Sequence changes in a minibinder designed against an MmcQ/YjbR family DNA-binding protein

The target is an MmcQ/YjbR family DNA-binding protein from Bacillota.

Target sequence: MTRQELFTWIRQQYGTEPEYPWHDWNAVLRHNDNNKWYGVVLEVSADKLGLPEAGIVDVLNVKSDPLLIGSLRGQDGYFPAYHMNKEKWLSIQLGKPELDDAIKDLLSLSYELTAPKKRNSKLSAKNPGDSANGKEKETDDG

Starting binder sequence: MKLTPRQRERLERFIEELEKNPGEPIDPDKVQEVGIAMDNEEAMDTINSEGDDITIEQLKKLLQ

Predicted structure:
């Protein structure tokens, strides 16, 4: 999923537009109602991520659960959150089609975790083995 | 903390803006925006360790 495909997808899913508060290609994905960030798209030098290729890559930072972050960090295309809290956020490389489903799942979780909370959000929680969507934070919702 | 001149200038401008209204709560999203623009992982780690309770005094410590 490229940056432009991602922005098309979030427009369709959430009705949100990317914002560019730094006047460059770095973008914030923000809720329309509570103004919280649910994603950040950053241009990162590949060597900063430990990648063997030269040049700039796009990463998507998403909010997630510390256990899911810990299990994904270091797998191909997943990194410690670049420039964000590494205990609460995770970086995912864009431009890799094999990550499209994971990107959609992880971004959907980030959107949910940053949205106004509802008491019934716990009822949608799954067993940890199913949590490709990320956090099992029933206690934080309670 | 070791900041480049550009990183230092950006943080100093942000602090000057905050000092115009020292009794107002600091917007955490603005702190995050400045931190990302500074492109300095040590500064971001310090900012993140203070969380939403970061103060003007703590931001000034990054300049020291």
């Amino acid at each position: 999923m490229t940056r432009q495909e991602l922005f098309t997808w979030i427009r369709q899913q959430y009705g949100t537009e990317p914002e560019y508060p730094w006047h460059d290609w770095n973008a914030v994905l923000r809720h329309n109602d509570n103004n919280k960030w649910y994603g950040v798209v950053l241009e990162v030098s590949a060597d900063k991520l430990g990648l063997p290729e030269a040049g700039i890559v796009d990463v998507l930072n998403v909010k997630s659960d510390p256990l899911l972050i810990g299990s994904l960090r270091g797998q191909d295309g997943y990194f410690p959150a670049y420039h964000m809290n590494k205990e609460k956020w995770l970086s995912i490389q864009l431009g890799k089609p094999e990550l499209d489903d994971a990107i959609k799942d992880l971004l959907s979780l980030s959107y949910e975790l940053t949205a106004p909370k509802k008491r019934n959000s716990k009822l949608s929680a799954k067993n940890p083995g199913d949590s490709a969507n990320g956090k099992e934070k029933e206690t934080d919702d309670g | 903390m070791k900041l480049t001149p550009r990183q230092r200038e950006r943080l100093e401008r942000f602090i000057e803006e905050l000092e115009k209204n020292p009794g107002e709560p600091i917007d955490p999203d603005k702190v995050q925006e400045v931190g990302i623009a500074m492109d300095n992982e040590e500064a971001m780690d310090t900012i993140n360790s203070e969380g939403d309770d970061i103060t003007i005094e703590q931001l000034k410590k990054l300049l020291q």

Binding was never measured, and all structures and effects described here come from computational prediction.

Carrying Asn48Met, the binder is predicted to interact with the target more weakly than the starting design does. The change replaces a polar amide in helix 3 with a flexible, nonpolar side chain. Neither sequence yields a reliable bound structure, so contacts cannot explain the difference. The starting design remains the baseline.

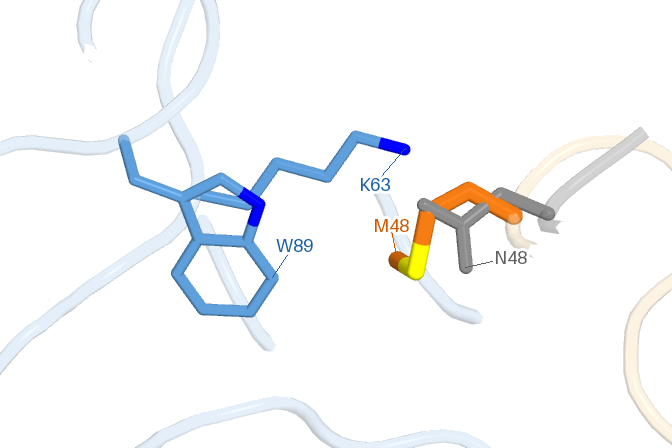
Asn48Met near target Lys63 and Trp89, with the earlier binder overlaid on the new pose, the old side chain gray, the new one orange and target residues blue. The close-ups each come from a single predicted structure, whose polar contacts are dashed; a bond that most other predictions lack is treated as absent in the text.

In this binder, Pro28Leu leaves predicted binding about the same. Leucine removes proline's backbone constraint in helix 2, but the binder's placement on the target is still uncertain. The change is not kept.

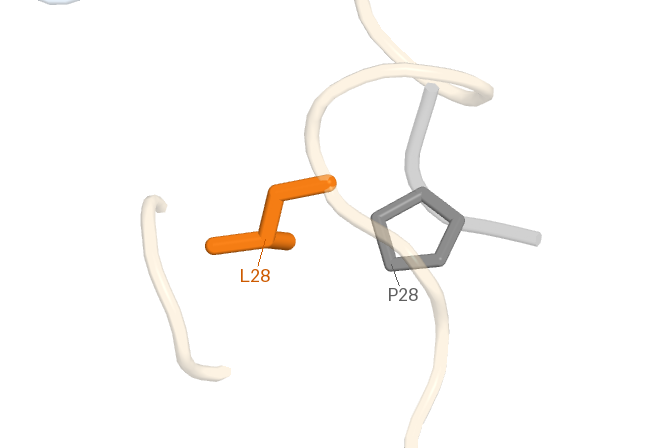
Pro28Leu, with no target residue near enough to be drawn.

When introduced into this binder, Met44Ile improves predicted binding to the target. A defined complex now emerges, in which Ile44 of helix 3 rests against target His83. Isoleucine is branched and less flexible than methionine, and may offer the histidine ring a firmer nonpolar surface. This candidate becomes the baseline.

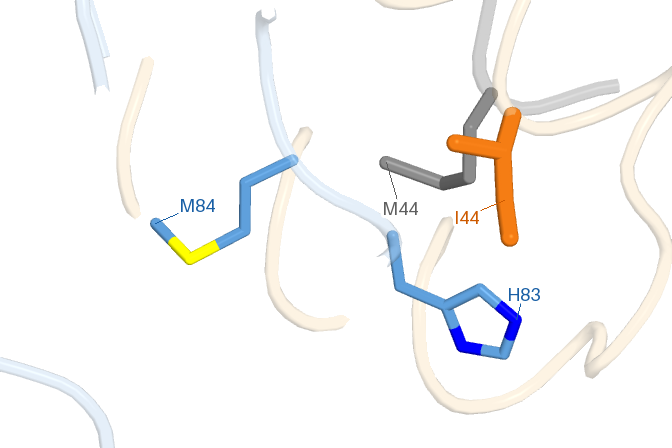
Met44Ile with target His83 and Met84.

The predicted consequence of Pro28Lys is weakened binding. Binder Pro28 only grazes target Lys36, and with lysine in its place the complex is no longer well defined. Since uncharged leucine was tolerated in the starting design, repulsion between the two lysines is a plausible cause. The baseline is unchanged.

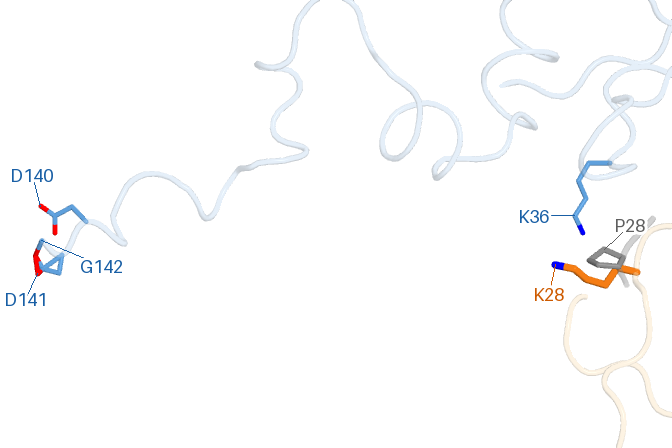
Pro28Lys with target Lys36, Asp140, Asp141 and Gly142.

Carrying Asp29Leu + Gln32Phe + Asn48Phe, the binder forms a modelled interaction far weaker than that of the baseline. Before the changes, binder Asp29 lies against target Trp37 and hydrogen bonds to its backbone. Binder Gln32 contacts target Trp37 and Met84 and bonds to the backbone of Asn85, while binder Asn48 touches target Met84 and bonds to Asn85 through its own backbone. Afterwards, no reliable placement remains. The new side chains cannot form hydrogen bonds and the phenylalanines may crowd the site, but their effects are not separable. None is kept.

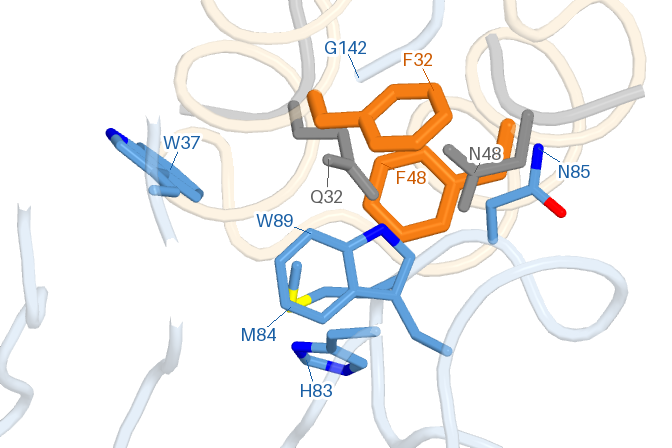
Asn48Phe and Gln32Phe overlaid on the baseline pose, with target Trp37, His83, Met84 and Asn85.

In this binder, Asp29Asn + Gln32Thr + Glu50Leu boosts predicted binding. In helix 2, Asn29 and Thr32 keep the packing of their predecessors against target Trp37 and, for Thr32, Met84, but both lose their hydrogen bonds. Position 50 in helix 3 has no persistent target contact in either form. Salt bridges appear elsewhere, from binder Glu41 to target Lys48 and from binder Asp52 to target Lys88. A small adjustment in fit may underlie the gain, which cannot be assigned to one change. All three enter the baseline.

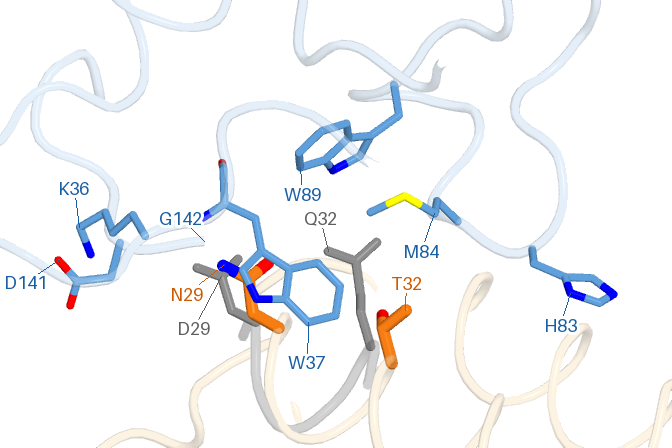
Gln32Thr and Asp29Asn with target Lys36, Trp37, His83 and Met84.

When introduced into this binder, Pro28Leu + Asn29Asp + Ser49Ala improves computed binding. The restored Asp29 regains the hydrogen bond to the backbone of target Trp37, as suits a carboxylate, which is a strong acceptor. Positions 28 and 49 make no lasting target contact before or after, although alanine may stabilize helix 3. The recovered bond is the most visible explanation, but it is not tested alone. This candidate is the new baseline.

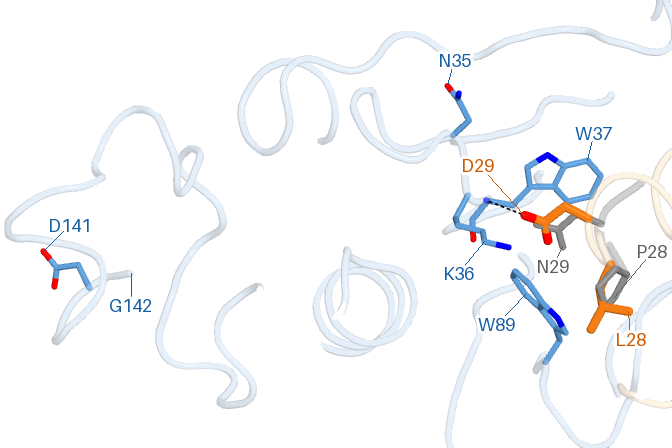
Asn29Asp and Pro28Leu with target Asn35, Lys36 and Trp37.

The predicted consequence of Lys30Arg + Gly35Met + Ile54Val is strengthened binding. Positions 30 and 35 lie in helix 2 and position 54 in a loop, and none engages the target consistently in either design. Contacts therefore do not explain the gain. Methionine favors a helix much more than glycine does, so it may steady the segment bearing several interface residues. All three changes are carried forward.

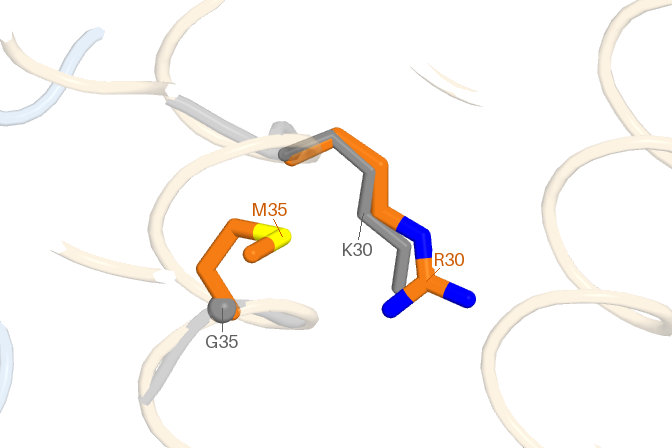
Lys30Arg and Gly35Met, with no target residue within drawing range.

Carrying Glu33Gln + Ile44Met + Asp52Arg, the binder is expected to bind far more weakly than the baseline. Glu33 of helix 2 had lain against target Pro21, Trp22 and Trp37, with its backbone hydrogen bonded to Trp22. The candidate removes that residue's charge, undoes the isoleucine at target His83, and puts a positive charge where loop residue Asp52 paired with target Lys88. The complex becomes uncertain, and any of these could contribute. The baseline stands.

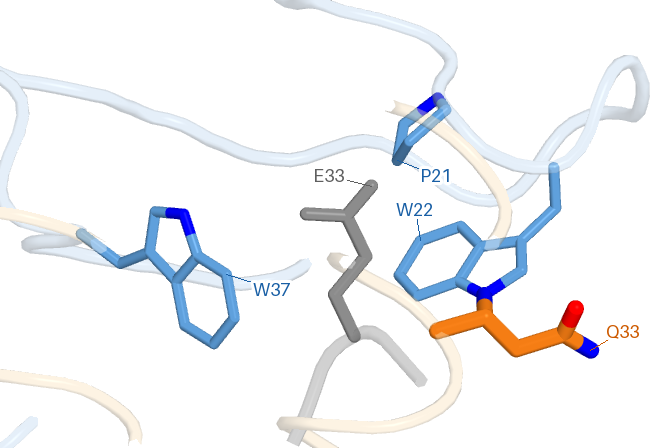
Glu33Gln with target Pro21, Trp22 and Trp37.

In this binder, Lys2Asn + Met38Val + Glu41Val boosts modelled binding. Positions 2, in a loop, and 38, in helix 2, have no stable target contact with either residue. Glu41 of helix 3 had formed a salt bridge with target Lys48 and both hydrogen bonded to and packed against target His83, whereas Val41 merely brushes His83. The contacts do not account for the improvement, but suggest that the glutamate's polar interactions are dispensable. This candidate becomes the baseline.

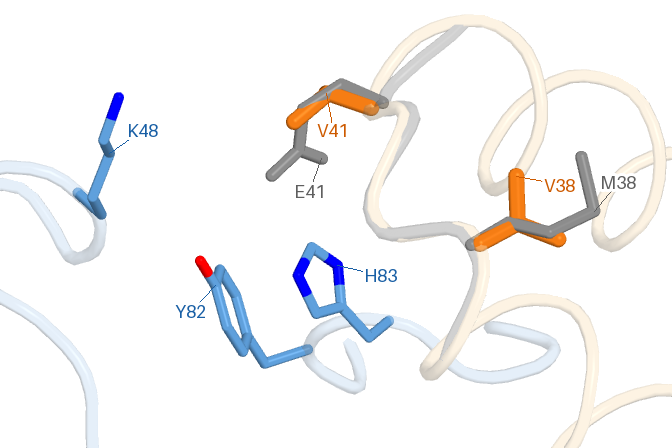
Glu41Val and Met38Val with target Lys48, Tyr82 and His83.

When introduced into this binder, Ala37Lys + Asn48Tyr + Asp52Leu greatly impairs predicted binding, and the candidate is discarded. In the baseline, Ala37 of helix 2 just reaches target Trp22. Binder Asn48 hydrogen bonds to the backbone of target His83, lies against Met84 and Asn85, and bonds to Asn85 through its own backbone. No dependable complex survives the changes. Tyrosine is probably too large to reproduce the amide's fit, and leucine cannot pair with target Lys88.

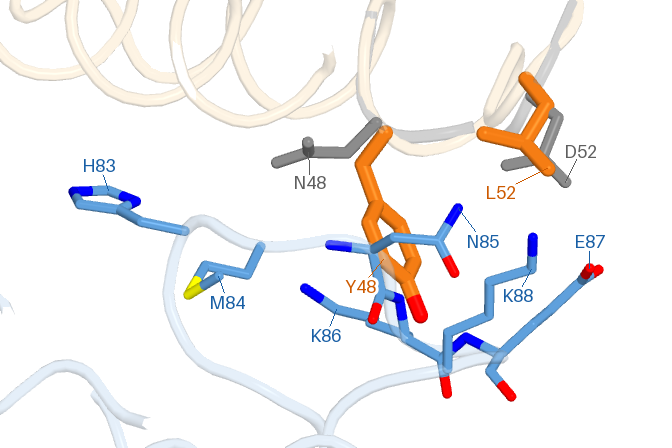
Asn48Tyr and Asp52Leu overlaid on the baseline pose, with target His83, Met84, Asn85 and Lys88.

The predicted consequence of Glu33Val + Ile44Gln + Asp52Glu is greatly weakened binding, with no well-defined complex. Valine has less reach than glutamate across target Pro21, Trp22 and Trp37, and glutamine presents a polar group where isoleucine met target His83. Glu52 retains the charge that paired with target Lys88, but that is not enough in this combination. The baseline is retained.

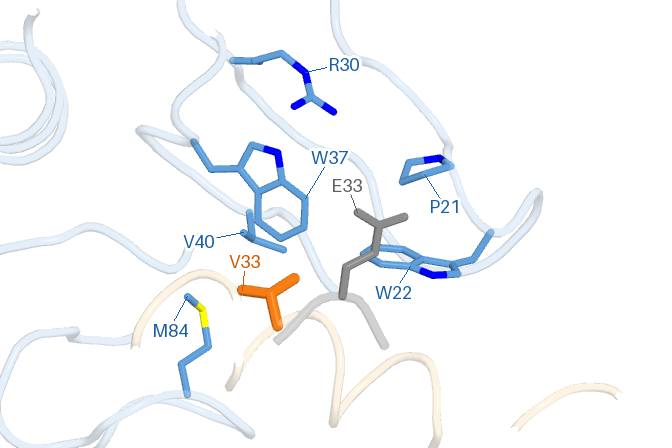
Glu33Val with target Pro21, Trp22, Arg30 and Trp37.

Carrying Glu33Pro + Asn48Arg + Asp52Gly, the binder forms a predicted interaction much weaker than that of the baseline, and its placement is unresolved. Proline may distort helix 2 where the binder backbone bonds to target Trp22. Arginine is much longer than the asparagine that reached the backbone of target His83, and glycine has no side chain to offer target Lys88. These possible costs cannot be separated, and none of the changes is kept.

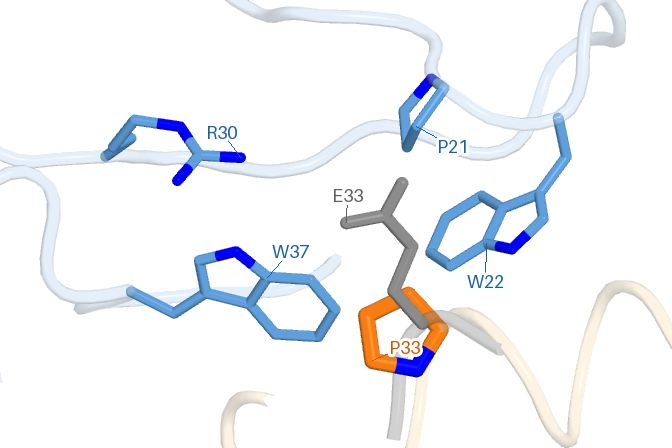
Glu33Pro overlaid on the baseline pose, with target Pro21, Trp22, Arg30 and Trp37.

In this binder, Ile36Leu sharply reduces predicted binding. Both side chains sit in helix 2 against target Trp22 and His83, so the contacts alone do not explain the loss. The two residues are isomers that differ in where they branch, which suggests that this aromatic pair requires a particular shape as well as nonpolar character. Ile36 stays in the baseline.

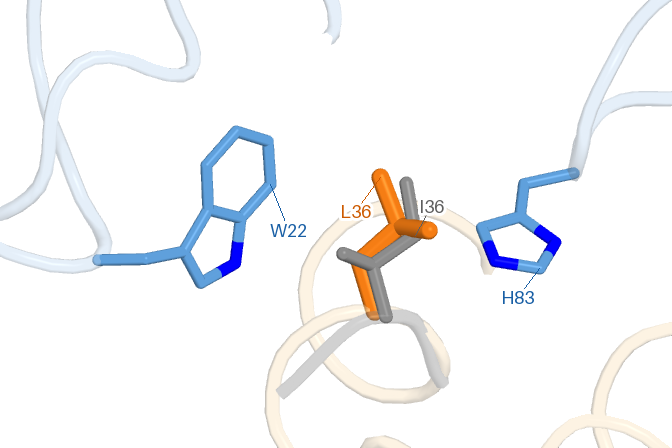
Ile36Leu with target Trp22 and His83.

When introduced into this binder, Asp29Thr + Glu33Lys + Asn48Asp severely impairs computed binding, leaving no reliable bound structure. Threonine lacks the carboxylate that bonded to the backbone of target Trp37, and lysine reverses a charge in a region that includes target Arg30. Aspartate matches asparagine in size but cannot normally donate a side-chain hydrogen bond, as the contact with the backbone of target His83 may require. The individual effects are unresolved, and the baseline is unchanged.

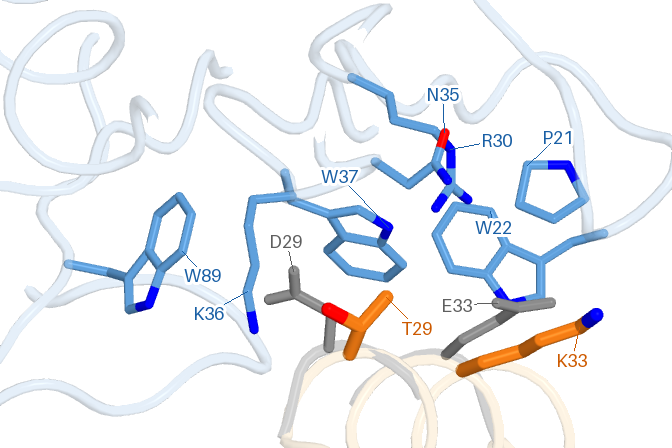
Asp29Thr and Glu33Lys overlaid on the baseline pose, with target Pro21, Trp22, Arg30 and Trp37.

The predicted consequence of Glu33Arg + Ala37Tyr + Asn48Ile is much weaker binding, again without a settled complex. Arginine places a positive charge at the glutamate's site against target Pro21, Trp22 and Trp37. Tyrosine adds bulk where alanine only skimmed target Trp22, and isoleucine cannot make the side-chain bond to the backbone of target His83. Any of these may matter, and the candidate is set aside.

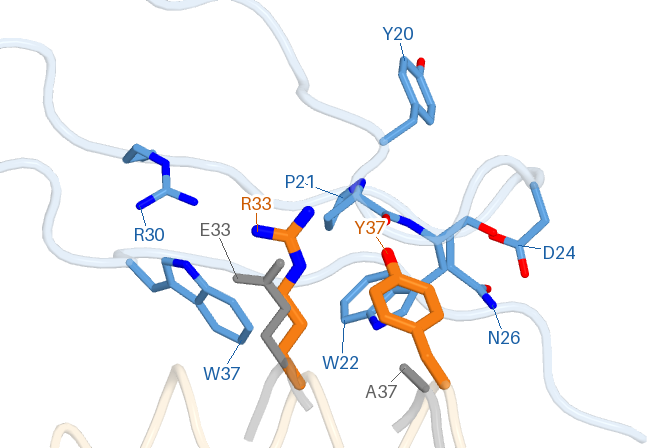
Glu33Arg and Ala37Tyr overlaid on the baseline pose, with target Pro21, Trp22, Arg30 and Trp37.

Carrying Ile36Val + Ala37Asp + Gly51Arg, the binder is predicted to bind far more weakly than the baseline. Val36 still meets target Trp22 and His83 and now also Trp37, while binder Asp37 lightly touches target Trp22 and His83. Loop residue Arg51 loses glycine's marginal contact with target Asn85. The binder shifts, so that Asp29 and Thr32 leave target Trp37. Binder Asp27 now forms a salt bridge with target Lys36, which Asp29 also contacts, and binder Leu28 meets target Lys88. These new contacts apparently do not make up for the original arrangement, and the changes are not kept.

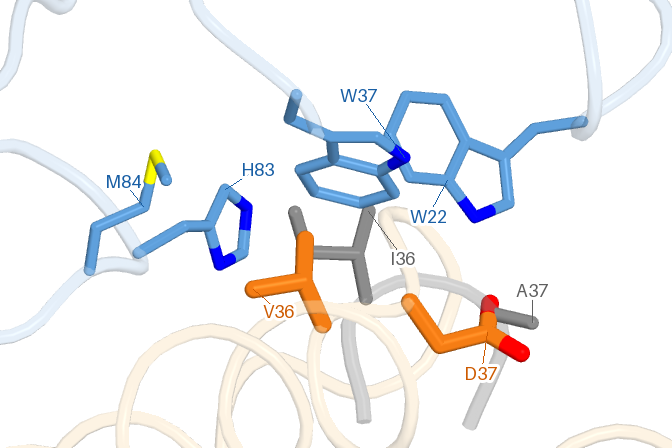
Ile36Val and Ala37Asp with target Trp22, Trp37, His83 and Met84.

The best design is the baseline established by Lys2Asn + Met38Val + Glu41Val. It also carries Pro28Leu, Lys30Arg, Gln32Thr, Gly35Met, Met44Ile, Ser49Ala, Glu50Leu and Ile54Val. Its interface is confidently modelled, and its predicted binding is far better than that of the starting design.

Final binder sequence: MNLTPRQRERLERFIEELEKNPGEPIDLDRVTEVMIAVDNVEAIDTINALGDDVTIEQLKKLLQ

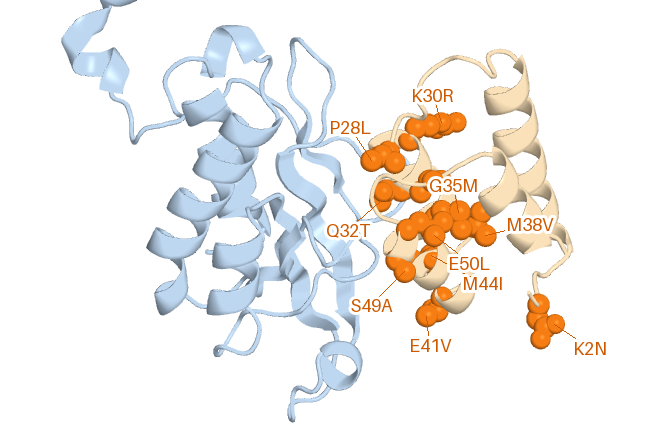
The whole final complex, with the target pale blue, the binder pale orange and side chains that differ from the start as orange spheres.

The predictions favor a binder that covers the target's loop residues Pro21, Trp22, Trp37, His83 and Met84 with closely fitting side chains and hydrogen bonds to the neighboring backbone. In helix 2, they favor Asp29 for the backbone of target Trp37, a compact Thr32 against Trp37 and Met84, Glu33 across Pro21, Trp22 and Trp37, and Ile36 against Trp22 and His83. In helix 3, they favor Ile44 on target His83 and the small amide of Asn48 along His83 to Asn85, followed by an acidic Asp52 in the loop opposite target Lys88. The isoleucines have the clearest support from single changes, whereas the preferences at positions 29, 32, 33 and 52 rest on combined ones.

The predictions argue against leucine at binder position 36, lysine at 28 and replacement of Asn48. Less directly, they argue against bulky or charged residues at 37 and against replacing Glu33 or Asp52, even conservatively. Added hydrophobic bulk or an extra salt bridge does not by itself improve predicted binding, and the gains favor keeping the closely fitted interface while varying the positions around it.